# Mutating a nanobody against a zinc ribbon domain-containing protein

The target is a zinc ribbon domain-containing protein from Gammaproteobacteria.

Target sequence: MERCPCCNARLRERIVCARCQADLSVLIHSAQAAEAWLSIAMDYLATGELEQSITALEFSLALNKTQLAFVFRDFMIEQQTQKILNLLAEKQVLAAKQILYAMRGLFAYSAGLQKLNTFNDYLLLNPQP

Starting nanobody, numbered sequentially along the chain: QVQLQESGGGVVGPGGSLRLACAFSGRIDDIFALAWFRQTPGEERDFVAAIPADSSKTSYGDFVEGRFTITRDNAKNTVNLQMNFLKPEDTADYYCAAYVKRGGGSPYLYWGQGTQVTVSS

Structure prediction before any mutation:
């Protein structure tokens, strides 16, 4: 990587950008910080803040990969998959897409979400009574 | 490009109080959350506190035990750490950090240069 993805400065083989001080190697491994972010992710999900929940989960996993974080991720995928299926059964294709868009960071962990996203995009392009 | 500047460190006696501040600037709309970490020489950085951009949920490291409070002032672009009932074990360099995510991109962590807190026995 020749340029910082955050500020486009030349890295000159640094892993911390000299201009903006972004740490490009990975977030520092911190079990306590990861636990804090997982708790925040759970609270966001409980209040219906789906995209904020997923972002907090991503920070948690980047800081430390834990069994509890994986269980929470899989719970969220299952819960939101059922919500998407219910919306599609009610022909609410745009509402389903909003959830699928928020879930995009988790597509790698769910073939079901990937298939639903493809099907939902087909319905958006091919509206039928 | 997020810039962070800490201030407010110093020397205090046991049981005393200090208030740390971190001014943040640059692409602040990309900041998901702000945090404080601390580090003693030869050790890994310990998590102290975090506050998301909406200030709806704060979190603290276990050693804080209710003694510290993180707050955020978006009008002044500052995050603060009120530290009460300080112990000699709280002696460390304190670092402000910014959790940044740009759209669908990778998460990043920006660091300030740190401010020293010394609790003399």
């Amino acid at each position: 990587m020749e340029r910082c993805p955050c500020c486009n400065a030349r890295l000159r083989e640094r892993i911390v950008c000299a201009r903006c001080q972004a740490d490009l190697s990975v977030l520092i491994h911190s079990a306590q910080a990861a636990e804090a972010w997982l708790s925040i992710a759970m609270d966001y999900l409980a209040t219906g803040e789906l995209e904020q929940s997923i972002t907090a989960l991503e920070f948690s996993l980047a800081l430390n990969k834990t069994q509890l974080a994986f269980v929470f991720r899989d719970f969220m995928i299952e819960q939101q998959t059922q919500k998407i299926l219910n919306l599609l059964a009610e022909k609410q294709v745009l509402a389903a897409k909003q959830i699928l868009y928020a879930m995009r960071g988790l597509f790698a962990y769910s073939a079901g979400l990937q298939k639903l996203n493809t099907f939902n995009d087909y319905l958006l392009l091919n509206p039928q009574p | 490009q997020v810039q962070l500047q800490e201030s407010g460190g110093g020397v205090v006696g046991p049981g005393g109080s200090l208030r740390l501040a971190c001014a943040f600037s640059g692409r602040i709309d990309d900041i998901f959350a702000l945090a404080w970490f601390r580090q003693t020489p030869g050790e890994e950085r310990d998590f102290v506190a975090a506050i998301p951009a909406d200030s709806s949920k704060t979190s603290y490291g276990d050693f804080v035990e209710g003694r510290f409070t993180i707050t955020r002032d978006n009008a002044k672009n500052t995050v603060n750490l009120q530290m009460n009932f300080l112990k000699p074990e709280d002696t460390a360099d304190y670092y402000c950090a910014a959790y940044v995510k740009r759209g669908g991109g990778s998460p990043y962590l920006y660091w300030g240069q740190g401010t020293q807190v010394t609790v003399s026995s």

Every structure here, like every gain or loss in binding, is computed rather than measured.

## Variant 1

Mutating the nanobody with Asp54→Tyr and Leu109→Trp appears strongly detrimental to predicted binding. In the starting design, Asp54 in CDR2 hydrogen-bonds to target Tyr44, and Leu109 in CDR3 rests against target Leu27. Both replacements are bulkier and may crowd the interface, but the variant cannot be placed reliably, so neither can be singled out.

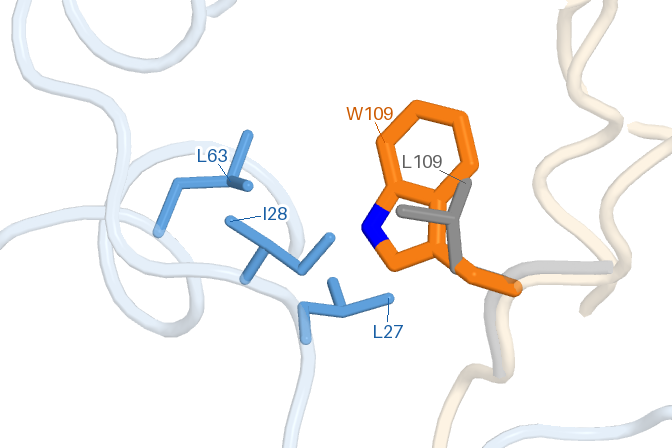
Leu109→Trp overlaid on the earlier pose, with the old side chain gray, the new one orange, and target Leu27, Ile28 and Leu63 blue. In every panel, a dashed line is a polar contact in that particular model; the text counts only contacts that most of the models share.

## Variant 2

For Lys101→Ser with Leu109→Ala, computed binding shows a large loss relative to the running best, still the starting design. Binder Lys101 forms a salt bridge with target Glu58 and lies against target Phe59. Serine has neither the charge nor the reach, a plausible cost, although the variant yields no dependable pose and the effect of alanine cannot be separated out.

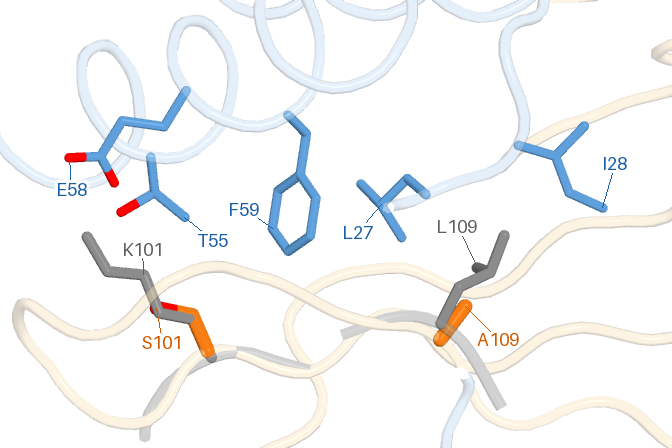
Lys101→Ser and Leu109→Ala overlaid on the earlier pose, near target Leu27, Glu58 and Phe59.

## Variant 3

Grafting Lys57→Arg and Leu109→Ile onto the running best improves its predicted grip on the target, and both mutations carry forward. Lys57 only leans on target Asp43. Arginine lies along target Ile40, Asp43 and Tyr44, forms salt bridges with Asp43 and Glu49, and hydrogen-bonds to Thr47. Its broad guanidinium group can serve several partners, which seems to suit this acidic patch.

Binder Ile109 merely grazes target Phe59 and Leu63, so the contacts point toward arginine without isolating it. The gain comes even though binder Asp54 now sits near the like charge of target Glu49.

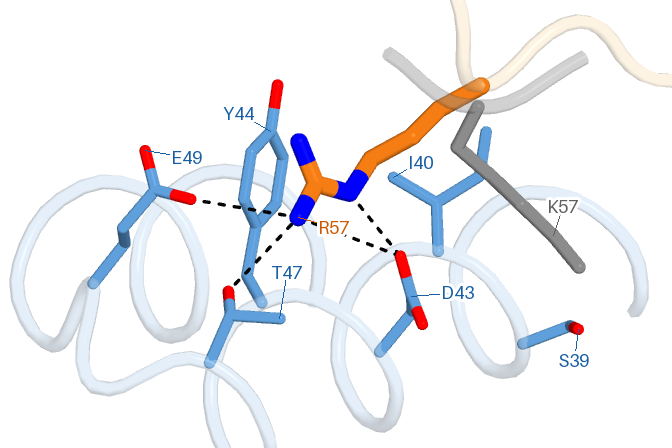
Lys57→Arg among target Ile40, Asp43, Tyr44, Thr47 and Glu49.

## Variant 4

Arg57→Asn with Tyr110→Asn looks very damaging to modelled binding. Of arginine's network, the shorter, neutral Asn57 keeps only a link to target Asp43, now a hydrogen bond. Binder Tyr110 has no steady partner in the running best, and Asn110 just brushes target Asp23, so position 57 is the likelier cause.

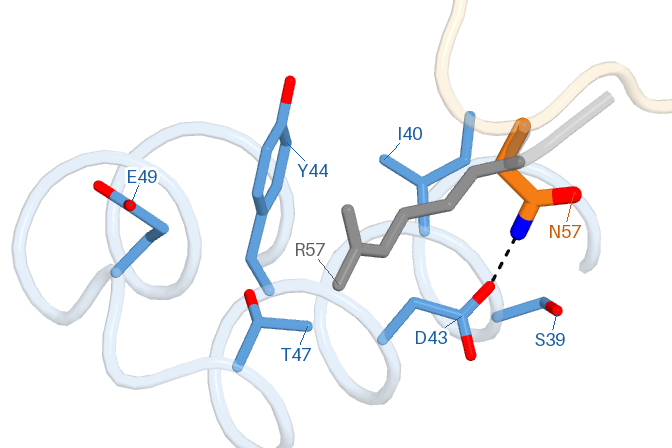
Arg57→Asn beside target Asp43, Tyr44, Thr47 and Glu49.

## Variant 5

With Arg57→His and Pro107→Ser, predicted binding falls far below the running best. Histidine still sits against target Ile40, Asp43 and Tyr44, and serine, like proline, meets target Phe59. What disappears is arginine's pair of salt bridges and its hydrogen bond to target Thr47. This suggests that packing alone is insufficient at binder position 57, though losing proline's rigidity may also matter.

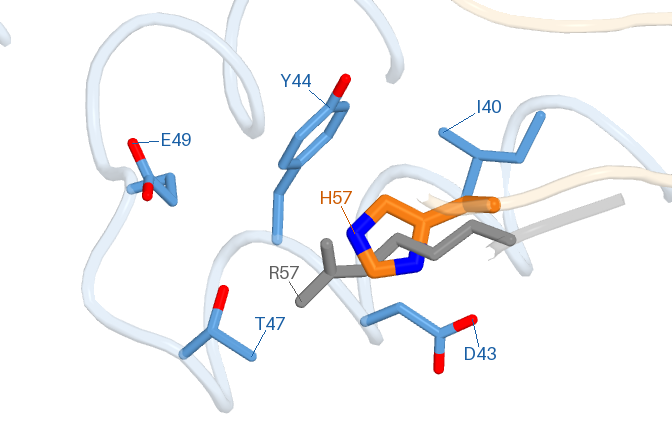
Arg57→His with target Ile40, Asp43, Tyr44, Thr47 and Glu49.

## Variant 6

Adding Ala33→Gly and Pro107→Leu to the running best tightens its computed grip, and both mutations are kept. Leu107 retains the contact with target Phe59 and extends to Glu58, plausibly covering more of that helix. Gly33 hardly reaches target Trp37, where alanine was in contact.

Elsewhere, binder Pro52 picks up target Tyr44 and binder Ser59 picks up target Ala36, while Arg57 gives up its salt bridge to target Asp43. The benefit could come from leucine, from a subtle resettling around glycine, or from both.

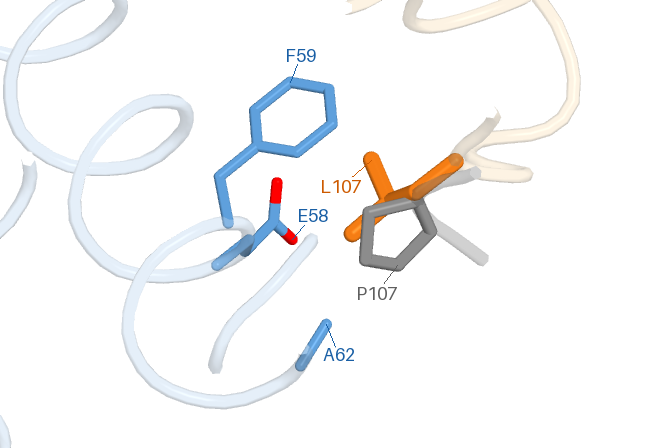
Pro107→Leu next to target Glu58, Phe59 and Ala62.

## Variant 7

Leu107→Trp with Tyr108→Thr appears detrimental to predicted binding. Tryptophan adds target Thr55 to leucine's contacts, while threonine loses tyrosine's light touch on target Val26 and Phe59. The binder's Phe32, Phe37 and Tyr99 also part from target Gln52, Ala33 and Leu63, respectively. The larger ring's local gain seems outweighed by a poorer fit elsewhere.

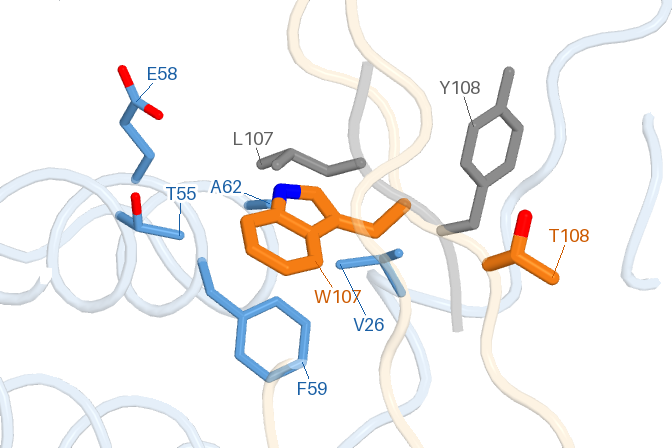
Leu107→Trp and Tyr108→Thr with target Val26, Thr55, Glu58 and Phe59.

## Variant 8

For Gly33→Tyr with Leu34→Tyr, the binding calculation returns a large loss against the running best. Both original CDR1 residues only skim target Trp37. Light contact need not mean spare room, and two aromatic rings may overfill the site or distort the loop. Without a reliable pose, that remains conjecture.

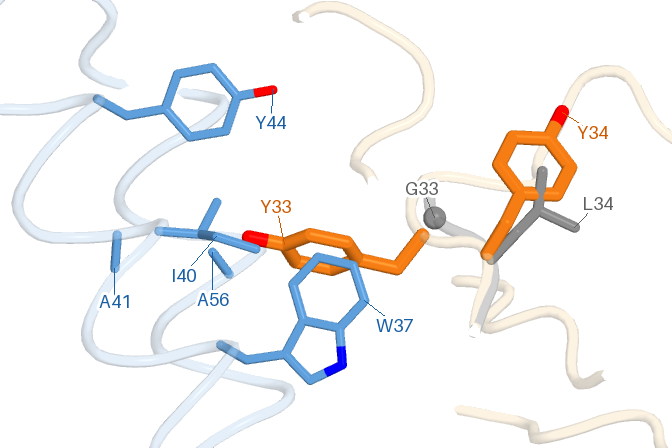
Gly33→Tyr and Leu34→Tyr overlaid on the earlier pose, near target Trp37, Ile40 and Tyr44.

## Variant 9

Putting Phe32→Gly and Leu107→Asn into the running best greatly loosens its modelled grip. Binder Phe32 spans target Trp37, Gln52, Thr55, Ala56 and Phe59, and binder Leu107 shares Phe59. With both hydrophobic side chains gone, the nanobody shifts: Gly32 grazes target Leu94, Asn107 meets target Gln128, and framework Phe47 leaves target Gln32 and Ala33. The two original residues probably help hold the nanobody at its site.

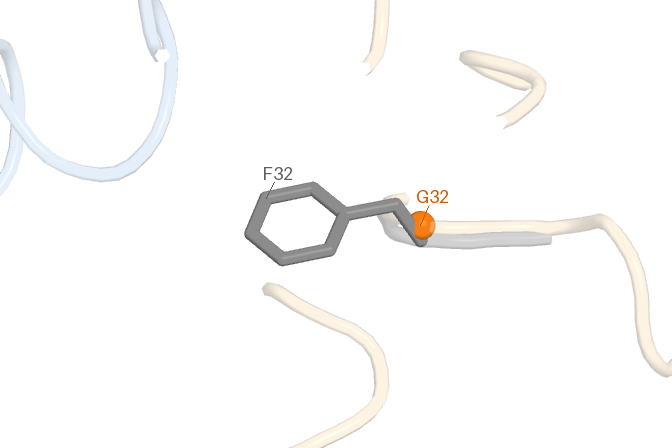
Phe32→Gly, with the earlier binder overlaid on the new pose.

## Variant 10

Phe32→Met with Ser55→Ala is predicted to weaken binding. Methionine keeps target Thr55 and Phe59 but misses Trp37, Gln52 and Ala56, suggesting that a flexible chain cannot replace the flat ring. Alanine loses serine's hydrogen bond and packing with target Tyr44. The pose shifts and binder Ser56 takes up a hydrogen bond to that tyrosine, apparently without making up the difference.

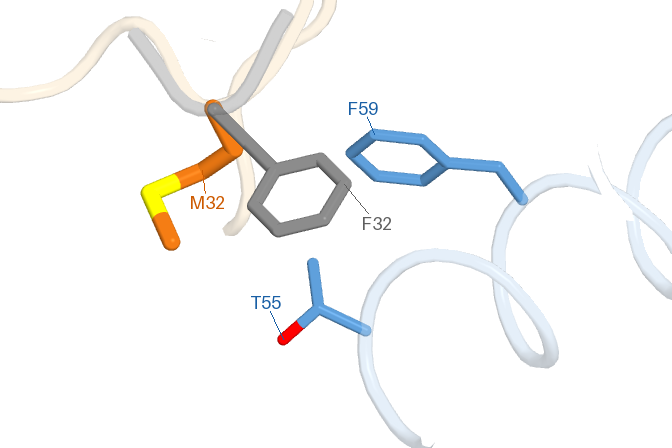
Phe32→Met near target Thr55 and Phe59, with the earlier binder overlaid on the new pose.

## Variant 11

Computed binding for Tyr99→Ile with Leu107→Met comes out far behind the running best. Binder Tyr99 lies against target Trp37, Phe59 and Leu63, a hydrophobic cluster that a shorter, branched isoleucine would probably struggle to span. Methionine might also disturb leucine's fit on target Glu58 and Phe59, but no trustworthy pose emerges to distinguish these explanations.

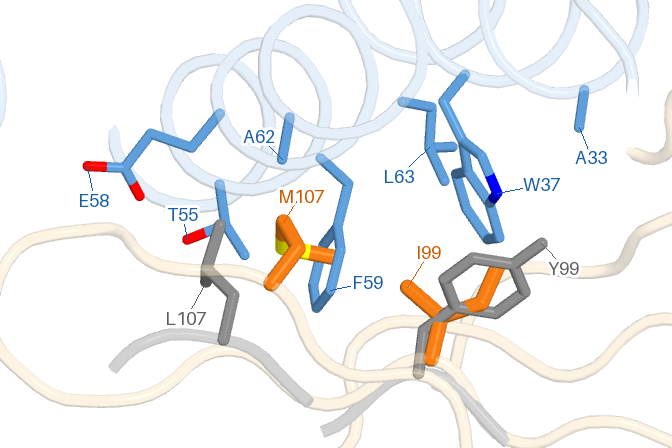
Tyr99→Ile and Leu107→Met overlaid on the earlier pose, near target Trp37, Glu58, Phe59 and Leu63.

## Variant 12

Grafting Gly33→Asp and Arg57→Val onto the running best sharply weakens its predicted hold. The variant's placement is uncertain, so only the old contacts offer clues. Valine cannot reproduce arginine's salt bridge to target Glu49 or its hydrogen bond to Thr47, and aspartate would bring a charge close to target Trp37. Either could be costly.

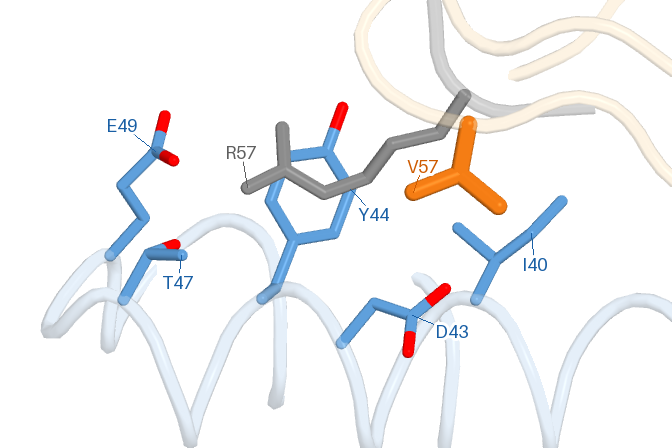
Arg57→Val overlaid on the earlier pose, near target Asp43, Tyr44, Thr47 and Glu49.

## Variant 13

Phe32→Leu with Asp54→Ser appears highly detrimental to computed binding. Leucine is hydrophobic but offers less surface than phenylalanine to target Trp37 and Phe59, and serine may be too short to keep aspartate's hydrogen bond with target Tyr44. No convincing pose is available to check either idea.

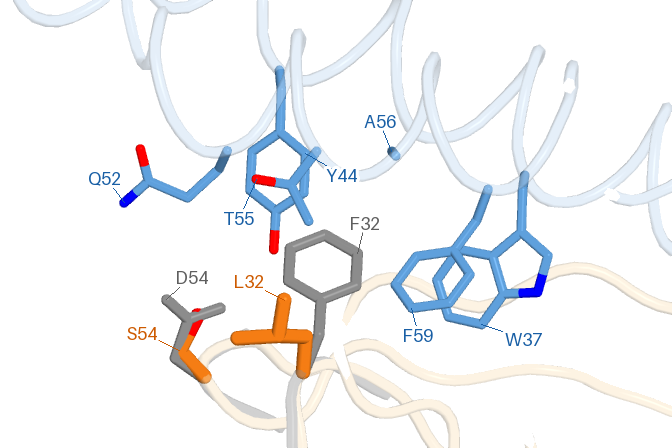
Phe32→Leu and Asp54→Ser overlaid on the earlier pose, near target Trp37, Tyr44 and Phe59.

## Variant 14

For Lys101→Gly with Leu107→Gly, the binding prediction is a loss relative to the running best. Lysine's salt bridge to target Glu58 and leucine's packing on Glu58 and Phe59 give way to glancing contacts. The pose shifts, with new backbone hydrogen bonds from binder Arg102 to target Arg104 and from binder Gly104 to target Glu58. These may partly offset the missing side chains in what is probably a floppier loop.

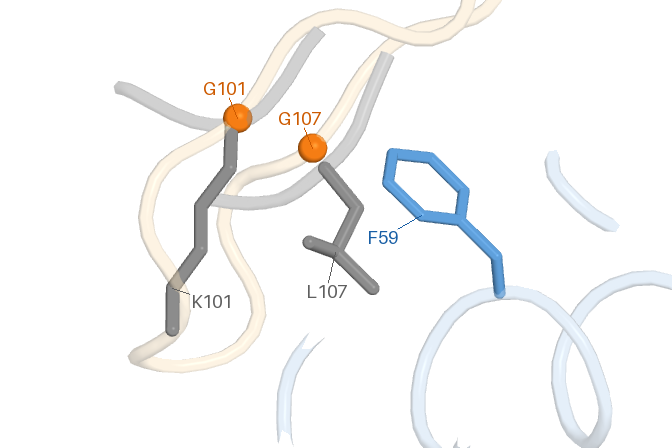
Lys101→Gly and Leu107→Gly near target Phe59, with the earlier binder overlaid on the new pose.

## Variant 15

Introducing Phe32→Leu and Lys101→Arg greatly loosens the running best's predicted grip. Arginine preserves the salt bridge to target Glu58 but loses lysine's contact with Thr55, and binder Leu107 slips off Glu58. Leu32, like methionine earlier, reaches only target Thr55 and Phe59. Every replacement of binder Phe32 has accompanied a loss, which argues for the ring, although none was made alone.

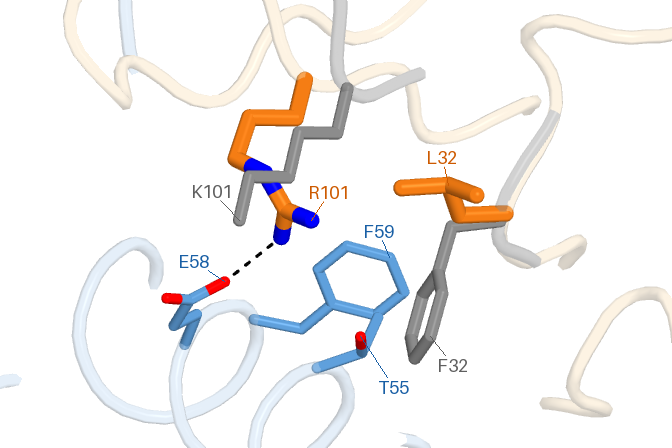
Phe32→Leu and Lys101→Arg with target Thr55, Glu58 and Phe59.

## Variant 16

Gly104→Asp with Ile109→Ala appears beneficial to predicted binding, and both mutations are kept. Ile109 rests only on target Val26, whereas Ala109 contacts Val26 and Leu27 and forms a backbone-to-backbone hydrogen bond with Val26. Framework Trp111 also gains target Ile28. The smaller side chain seems to let the two main chains approach.

Binder position 104 has no steady target contact before or after, so the contacts explain no contribution from aspartate. Alanine at 109 also appeared in variant 2, which hints that the loss there came from Lys101→Ser, though the background differed.

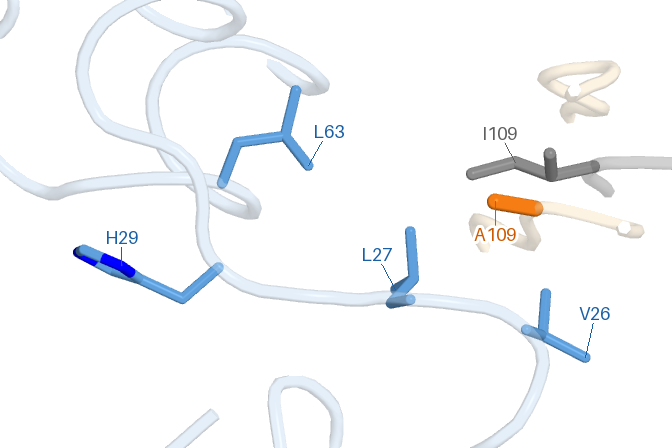
Ile109→Ala beside target Val26, Leu27, His29 and Leu63.

## The resulting design

Variant 16 is the overall best, with predicted binding far better than at the start. It carries Ala33→Gly, Lys57→Arg, Gly104→Asp, Pro107→Leu and Leu109→Ala.

Final sequence: QVQLQESGGGVVGPGGSLRLACAFSGRIDDIFGLAWFRQTPGEERDFVAAIPADSSRTSYGDFVEGRFTITRDNAKNTVNLQMNFLKPEDTADYYCAAYVKRGDGSLYAYWGQGTQVTVSS

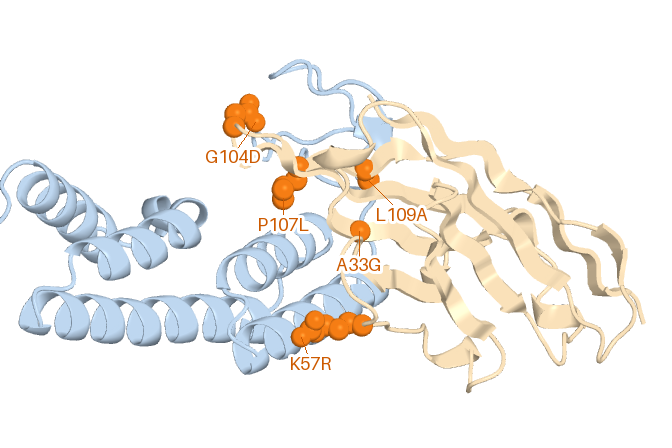
The whole final complex, with the target pale blue, the nanobody pale orange, and side chains that differ from the start as orange spheres.

## What this target wants from a binder

The predictions favor aromatic rings at binder positions 32 and 99, both spanning target Trp37 and Phe59. Beside them, they favor Lys101 to pair with target Glu58, and a medium-sized hydrophobic residue, Leu107, against the same helix. Framework Phe37 and Phe47 extend the packing around target Ala33.

At the acidic patch, the preference is for a long, positive side chain, with binder Arg57 reaching target Asp43, Thr47 and Glu49. Near target Val26 to Ile28, it is for a small residue at binder position 109 that permits backbone hydrogen bonding, supported by framework Trp111.

The predictions disfavor variants that remove either central ring, shorten binder Arg57 or replace Lys101. They also disfavor those that put bulk or charge at binder position 33, or tryptophan at 107 or 109. Because the mutations all came in pairs, each of these single-position preferences is an inference.